The starting design was a nanobody, a single antibody domain that usually grips its target through three loops, CDR1, CDR2 and CDR3. Its target was a DinB superfamily protein from Chitinophagaceae, possibly one domain of a longer chain. Every structure and every binding outcome described here was computed, and none was measured in a laboratory. Residues are numbered sequentially along each chain as shown.

Target sequence: MKPDVFTTILVRDLNKLKAELNAYFNESSIWQVLPGTTNSAGNLALHLVGNLNHYIGHVLGKSGYQRQRDKEFSLKDVPRKEIILAIDYTADLVKRVMDELSEADLEQPFPEKYGDEIVLTGYFLVHLCSHAAYHIGQVNYHRRLLHYIPA

Starting nanobody sequence: DVQLVESGGGLVQPGGSLRLSCAASGRTVDDYPMGWFRQAPGKAREFVVAILRLNVIFDAVSLEGRFTISRDNAKNTVYLQINSLRPEDTAVYYCASLNPKSFTDVDPEDEYDYWGQGTLVTVSS

A model of the two together, with the target as the first chain:
Amino acid sequence: MKPDVFTTILVRDLNKLKAELNAYFNESSIWQVLPGTTNSAGNLALHLVGNLNHYIGHVLGKSGYQRQRDKEFSLKDVPRKEIILAIDYTADLVKRVMDELSEADLEQPFPEKYGDEIVLTGYFLVHLCSHAAYHIGQVNYHRRLLHYIPA
Amino acid sequence: DVQLVESGGGLVQPGGSLRLSCAASGRTVDDYPMGWFRQAPGKAREFVVAILRLNVIFDAVSLEGRFTISRDNAKNTVYLQINSLRPEDTAVYYCASLNPKSFTDVDPEDEYDYWGQGTLVTVSS
């Protein structure tokens, strides 16, 4: 499997996340926490930015990115425009880092554990794609539920 | 009452390195996007690098990654590390801060509402 498959999926999905954030009628709604859930769409978007900048940027690309994971979930009311800019940076980072990987690199152990296990880099990249799609699905439903007007 | 005070400028040899500091008061550097600009003699002020919340960094493509921004939250200070200095890097370097509620992009200077007085970096020819 060539590394550019992961670039294609991640960039497509990051563009989808931008489209979802831009589709909110009211920007403040991005930061609401719905009953029965723990995270706003804004926090989920910041989490994906931090997650991909850490694993693709810092771990694979040696970018020097210093993740502030607690702030991904504790920040509130970050302007939509700032989140969009951070997503664009992240998509560009994914392209740059993945262009430097080979098929052989995918068969090497990923430098950080996945849970308690060491996994191959290719496996970890599949996890990152699945993780991004999962949270983008949460953002999509968050928006749809907030746009619904119950009878 | 936001104040930004740059320091660390001086005369350096080509190929050398220099770290500039920007001490802030009135704003917490971790909560506001911060940027560095420079102005060479006779030229317009130009964007060098900015850092957003969550440490997302934007640098000017033309500078080839030789300029690195960081911050020390305990000291409320932003740094600019300049590597592989060239004579064309001779300029006054400005630290700037922008209001996150009103900005569109990080590279236009008119997005920034507070500026330092600048610190001169001279690279000998």

In the starting model, CDR2 lay across the middle of the site. The binder's L54 sat among the target's L46, K71, E72 and L75, while its backbone hydrogen-bonded to Y65. Next to it, the side chain of N55 hydrogen-bonded to the backbone of Q66. V56 rested on A86 and Y89, F58 covered L85 and Y89, and R53 packed against V78 and formed a salt bridge with E82. CDR1 supplied negative charge: D30 and D31 both paired with the target's K71, and D30 also hydrogen-bonded to Q68. From CDR3, F103 packed on E82 and L85. The target surface was therefore mixed, with a greasy strip bordered by charged residues. Each variant below was built on the best design so far, called the incumbent, and compared with it.

The verdict on D30->Y was strongly reduced predicted binding. In the incumbent, D30 in CDR1 held K71 through a salt bridge and Q68 through a hydrogen bond. Tyrosine is larger and carries no negative charge, so it could not have replaced the salt bridge, which probably accounts for much of the loss. The model gave no trustworthy placement for Y30, so its new contacts are unknown. D30 was kept.

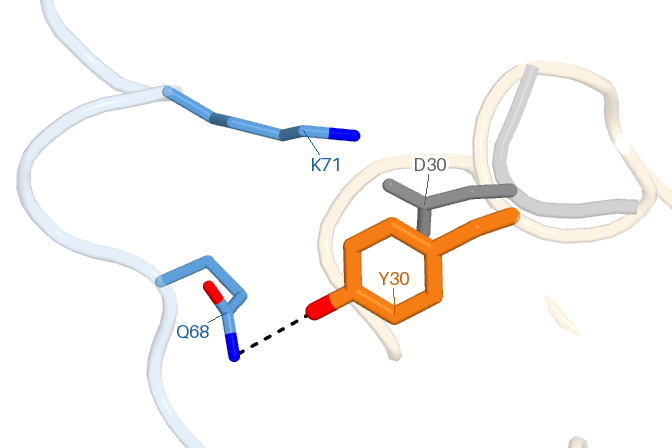
Close-up of D30->Y near the target's Q68 and K71, with the old side chain in gray, the new one in orange and the target's residues in blue. Throughout, dashed lines are the polar contacts of just the one model drawn; only those that persist from model to model count as bonds in the text.

Variant L54->F behaved as a compromised binder in the predictions. L54, in CDR2, was packed among L46, K71, E72 and L75, with its backbone bonded to Y65. Phenylalanine is also hydrophobic, but it is bulkier and flat, and a space that suited leucine may not have accommodated it. The position of F54 was not predicted reliably, so that remains an inference. The incumbent still had L54.

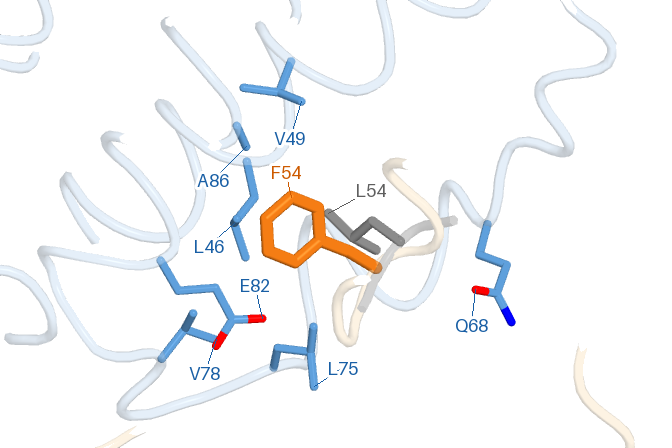
Close-up of L54->F beside the target's L46, L75, V78 and neighboring residues.

The sequence containing V56->N/F103->V was predicted to bind the target far more loosely. V56 in CDR2 had rested on A86 and Y89, and F103 in CDR3 on E82 and L85. The first substitution put a polar amide against a largely hydrophobic patch, and the second cut an aromatic ring down to a small side chain. Either could have hurt, but the two were made together, and neither new residue was placed with confidence. The pair was dropped.

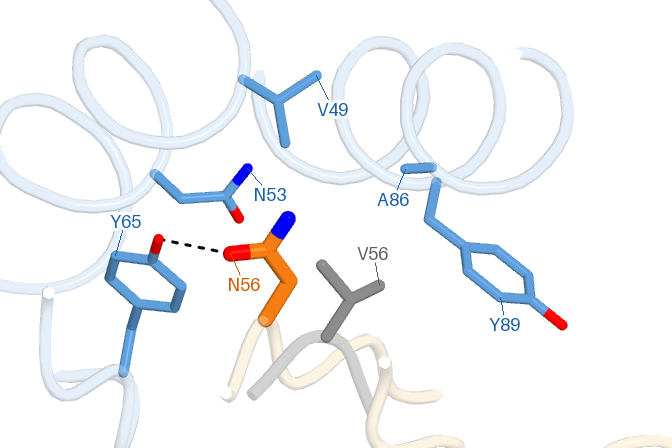
Close-up of the V56->N part of the double substitution, with the target's V49, N53, Y65, A86 and Y89.

The F58->K substitution greatly enhanced predicted affinity for the target. F58, in CDR2, had packed on L85 and Y89; K58 kept only the contact with Y89. Nearby, L52 now packed on A86 and Y89, and R53 on E82, while D30 lost its hydrogen bond to Q68 and D31 its salt bridge with K71. The target's D88 and D92 lie close to Y89 in the sequence, so a positive charge may have suited this region, although no salt bridge to K58 was modelled. This variant became the incumbent, and K58 was carried forward.

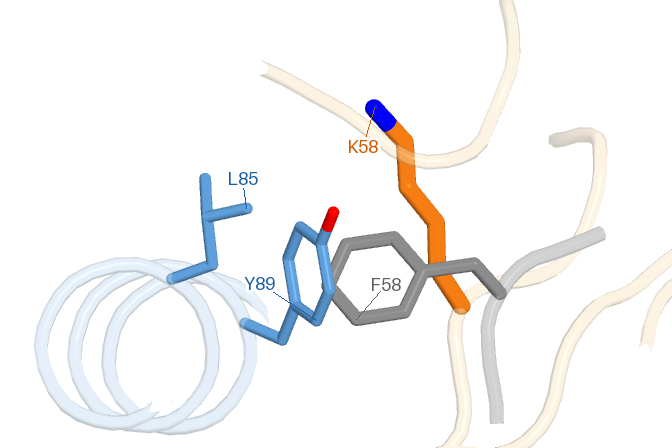
Close-up of F58->K near the target's L85 and Y89.

The verdict on N55->Q/I57->L was strongly reduced predicted binding. N55 had packed on Y65 and hydrogen-bonded to the backbone of Q66, whereas I57, also in CDR2, made only slight contact with Y89. Glutamine has the same amide group as asparagine on a longer side chain, which may have disturbed a close fit. Leucine at 57 was changed at the same time, however, and neither residue had a dependable modelled position. The incumbent kept N55 and I57.

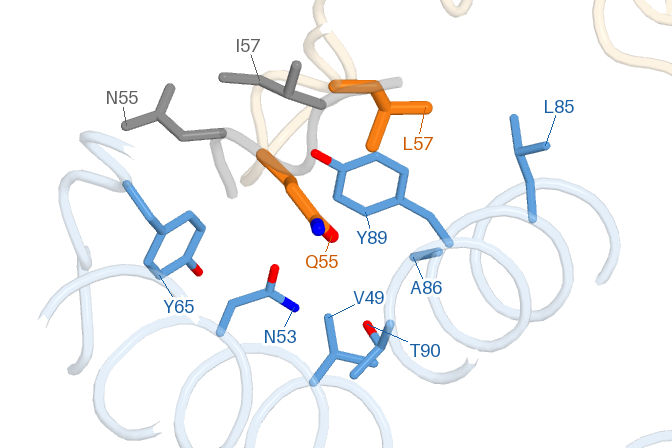
Close-up of N55->Q/I57->L among the target's Y65, L85, A86, Y89 and nearby residues.

Variant F103->Q behaved as a binder roughly equivalent to the incumbent in the predictions. The ring of F103 had packed on E82 and L85; the polar Q103 merely grazed K81. At the same time, the binder's P33 came to rest on E82 and L52 on L85, the same two target residues the ring had covered. Those replacements may have offset the loss. With no gain predicted, F103 stayed.

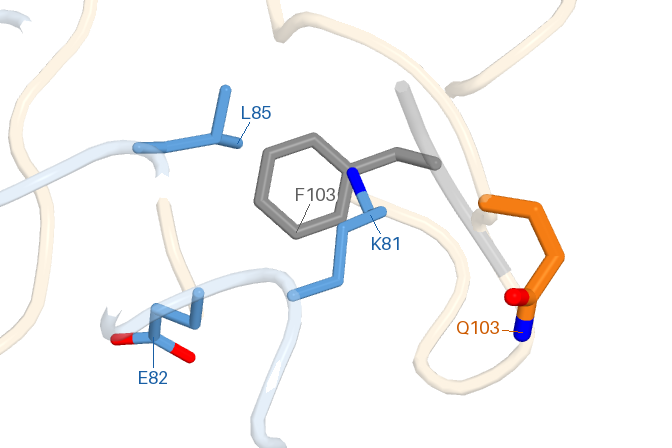
Close-up of F103->Q near the target's K81, E82 and L85.

The sequence containing N55->D was predicted to bind the target far more loosely. D55 still packed on Y65, but its hydrogen bond went to Q68 instead of the backbone of Q66. Elsewhere, the binder's D59 gained a salt bridge with R96. The contact count alone would not suggest so large a loss. Asparagine and aspartate are nearly the same size, so the added negative charge is the likelier problem. N55 remained in the incumbent.

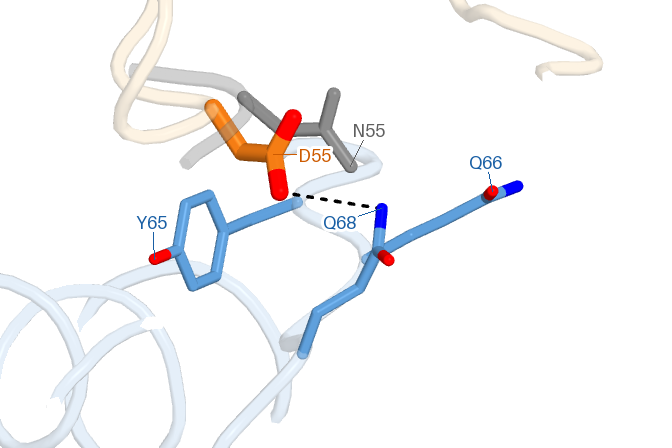
Close-up of N55->D beside the target's Y65, Q66 and Q68.

The L54->W substitution strongly reduced predicted affinity for the target. The leucine it replaced was still packed among L46, K71, E72 and L75. Tryptophan is larger again than phenylalanine, and as with L54->F, excess bulk is a reasonable explanation. W54 had no well-defined pose, so the clash itself cannot be confirmed. L54 was retained.

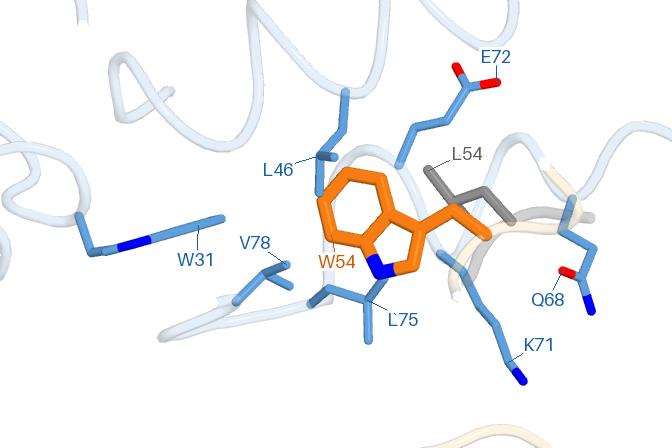
Close-up of L54->W laid onto the incumbent's pose, with the target's L46, K71, E72, L75 and other nearby residues.

The verdict on K101->P was reduced predicted binding. K101 in CDR3 had only brushed P79. P101 packed on that residue properly, and so did its neighbor P100, yet R53 lost its packing on E82. Proline is rigid, so it may have forced the loop into a less favorable shape, although the contacts do not prove this. K101 stayed in place.

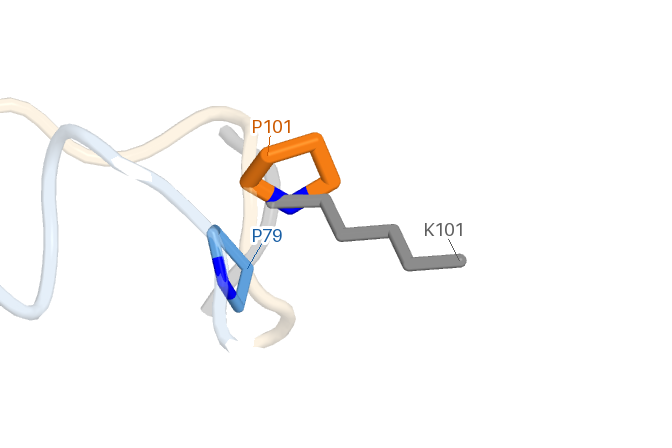
Close-up of K101->P near the target's P79.

Variant N55->G behaved as a binder about equivalent to the incumbent in the predictions. Glycine has no side chain to bond to the backbone of Q66, and it just grazed Y65; L54 also lost its contact with L75. The near-neutral outcome suggests that the N55 hydrogen bond contributed little overall. It also fits the idea that aspartate failed here because of what it added, not because of the bond it gave up. The incumbent did not change.

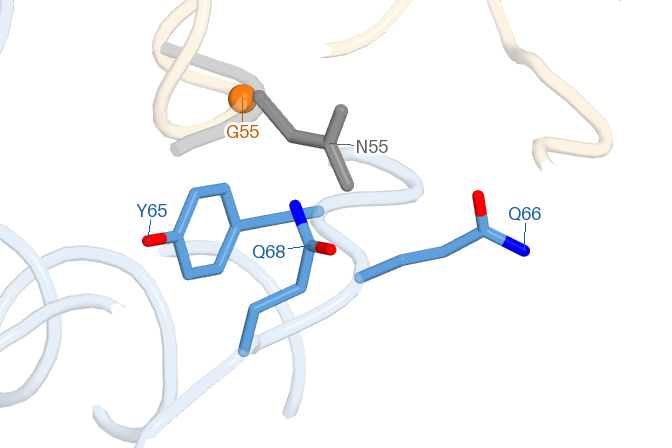
Close-up of N55->G near the target's Y65, Q66 and Q68.

The sequence containing P100->D was predicted to bind the target more loosely. P100, in CDR3, had touched P79 and E82 lightly, and D100 made no lasting contact with the target. An acidic side chain near the acidic E82 would be expected to be unfavorable, which may explain the drop. P100 was kept.

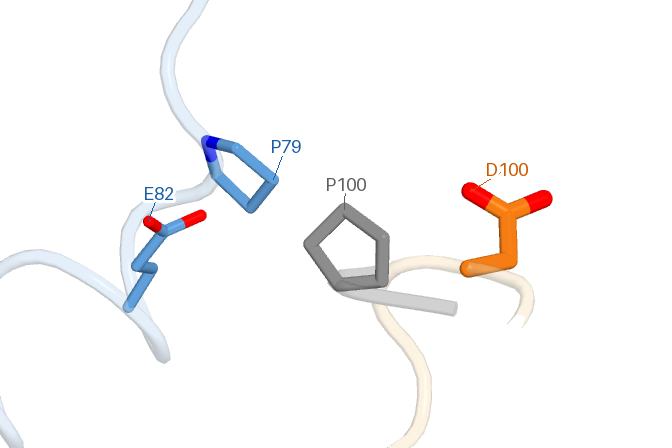
Close-up of P100->D beside the target's P79 and E82.

The R53->I/N55->R substitution strongly reduced predicted affinity for the target. R53 had packed on L75, V78 and E82, with both a salt bridge and a backbone hydrogen bond to E82. Isoleucine could not have formed that salt bridge, while arginine at 55 brought length and charge to a spot held by a small neutral residue. The shares of the two changes cannot be separated, and neither new side chain was confidently placed. Both original residues stayed.

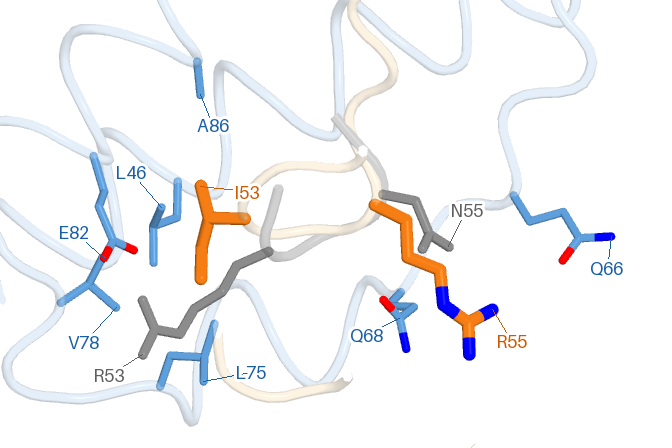
Close-up of R53->I/N55->R with the target's Q66, Q68, L75, V78, E82 and nearby residues.

The verdict on V56->I was improved predicted binding. V56 had packed on A86 and Y89; I56 kept both contacts and added V49 and Y65. The extra carbon probably filled hydrophobic space that valine had left open. This variant became the new incumbent, carrying I56 alongside K58.

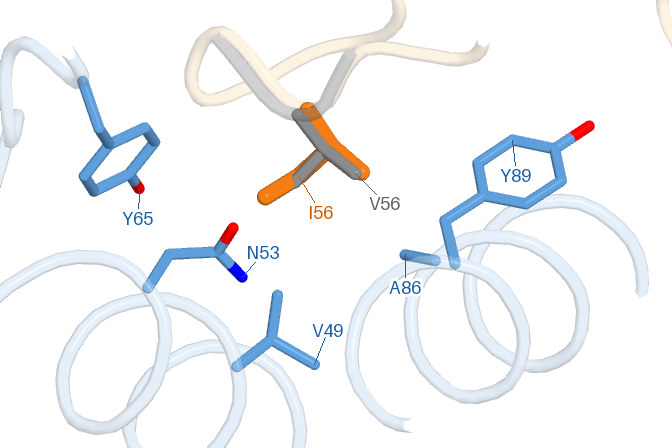
Close-up of V56->I among the target's V49, N53, Y65, A86 and Y89.

Variant L98->K behaved as a compromised binder in the predictions. Position 98, in CDR3, had no steady contact with the target before or after the change. F103 gained packing on K81, and R53 lost its contact with L75. These small shifts do not clearly explain the result. L98 was retained.

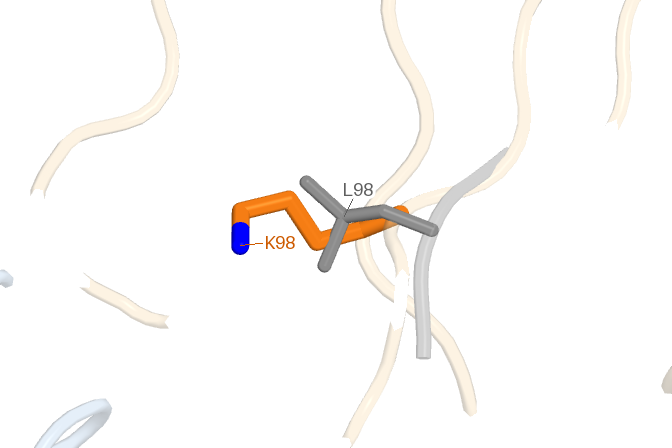
Close-up of L98->K, where no target residue lies close enough to be drawn.

The sequence containing F103->Q, now tested alongside I56, was predicted to bind the target more loosely. Q103 again gave up the packing on E82 and L85 and only skimmed K81. L52 picked up L85 and I56 picked up N53, but R53 lost L75. The same substitution had been nearly neutral before I56 was present, so its cost seemed to depend on the surrounding design. Losing the hydrophobic ring is a plausible reason for the drop. F103 stayed.

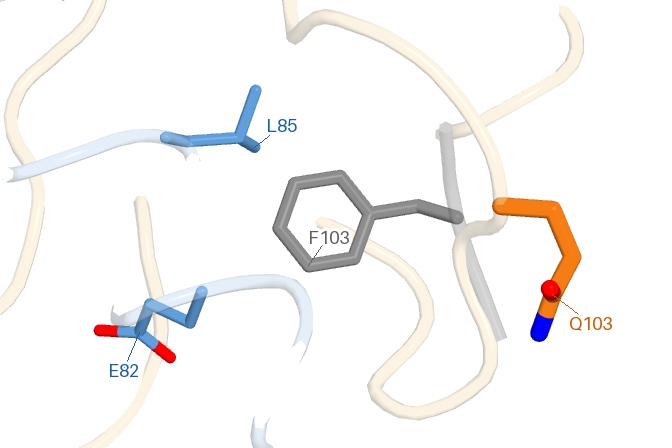
Close-up of F103->Q in the I56 background, near the target's E82 and L85.

The I57->T/D105->G substitution enhanced predicted affinity for the target. T57 touched Y89 as lightly as I57 had. In CDR3, D105 had hydrogen-bonded to Y89, whereas G105 barely reached K81. R53 also lost its backbone hydrogen bond to E82. In return, A50 packed on Y89, L52 on L85 and I56 on N53. This added packing may have outweighed the lost bonds, but the two changes were never separated. Both were carried into the new incumbent.

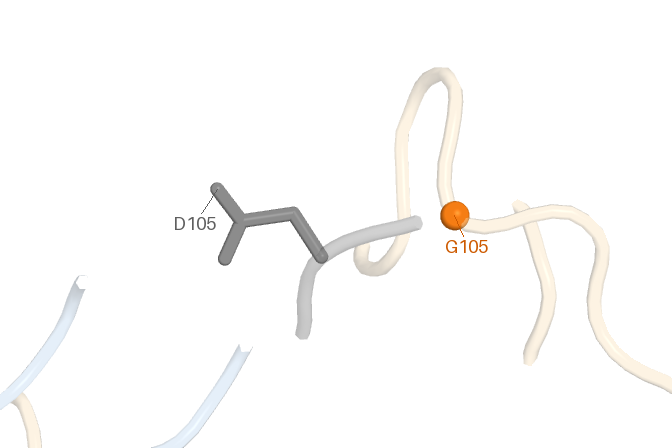
Close-up of the D105->G part of the double substitution, with the old binder laid onto the new pose and no target residue close enough to be drawn.

The verdict on K58->Q was strongly reduced predicted binding. Q58 still packed on Y89, and R53 regained its backbone hydrogen bond to E82. However, T104 lost its backbone hydrogen bond to K81, and P108 lost its packing on L85. Glutamine is polar but uncharged, so the result supports the idea that lysine's positive charge mattered here. K58 was kept.

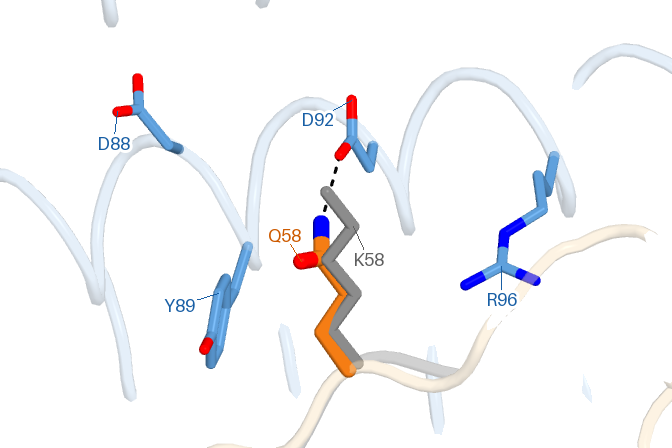
Close-up of K58->Q near the target's D88, Y89, D92 and R96.

Variant R53->L/K58->Q behaved as a severely compromised binder in the predictions. L53 still packed on L75, V78 and E82 and gained a backbone hydrogen bond to E82, but it lost the salt bridge. Q58 only grazed L85. D30 and D31 gained polar contacts with Q68 and K71, while A50 and L52 lost packing on Y89, L85 and A86. Since K58->Q had already been strongly unfavorable alone, it may account for much of the loss; what R53->L added is unclear. The incumbent stood.

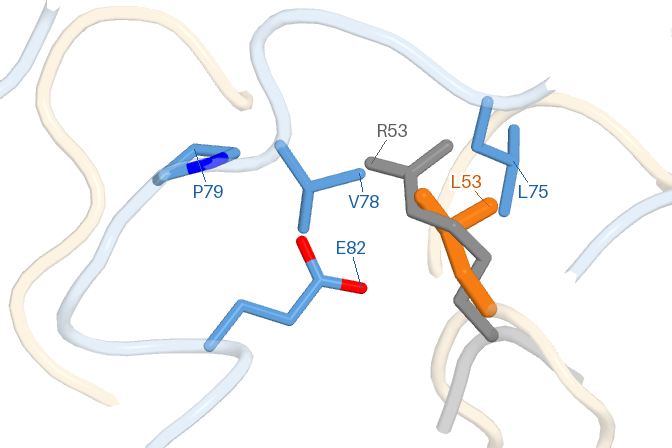
Close-up of the R53->L part of the double substitution, with the target's L75, V78, P79 and E82.

The best design overall therefore carried F58->K, V56->I and I57->T/D105->G. It was predicted to bind far better than the starting nanobody, and its modelled interface was confident.

Final nanobody sequence: DVQLVESGGGLVQPGGSLRLSCAASGRTVDDYPMGWFRQAPGKAREFVVAILRLNITKDAVSLEGRFTISRDNAKNTVYLQINSLRPEDTAVYYCASLNPKSFTGVDPEDEYDYWGQGTLVTVSS

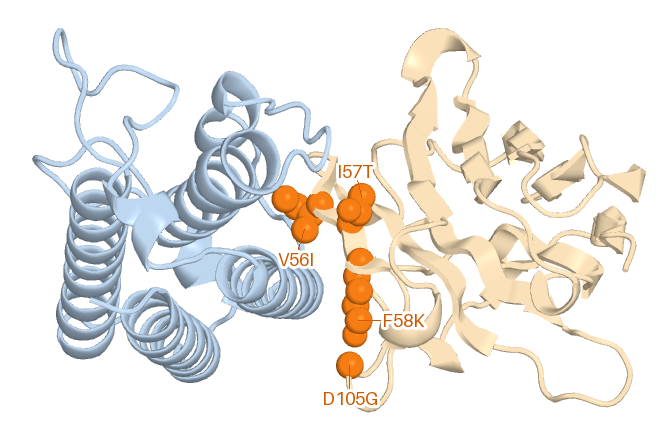
The whole final complex, with the target in pale blue, the binder in pale orange and the side chains that differ from the start shown as orange spheres.

Taken together, the predictions favor a binder whose CDR2 does most of the work. Position 54 wants leucine, since both larger aromatic residues were predicted to be worse. Position 56 wants a branched hydrophobic side chain that fills the space around V49, Y65, A86 and Y89, and isoleucine did this better than valine. Asparagine there looks risky, though it was tested only together with a change at 103. Position 58 favors a positively charged lysine over either phenylalanine or neutral glutamine. Position 55 suits something small and neutral: asparagine and glycine were about equal, aspartate was much worse, and the longer glutamine and arginine failed only in company with other changes.

Around this core, the predictions favor an acid at position 30 to pair with K71. Keeping R53 to pair with E82 also seems sensible, although it was never changed alone. In CDR3, an aromatic ring at 103 is the safer choice, with a value that seems to depend on its surroundings. P100 is better left than made acidic, K101 is better left than made proline, and L98 is better not replaced by lysine, for reasons the contacts do not show. Threonine at 57 and glycine at 105 helped as a pair, so neither should be credited alone.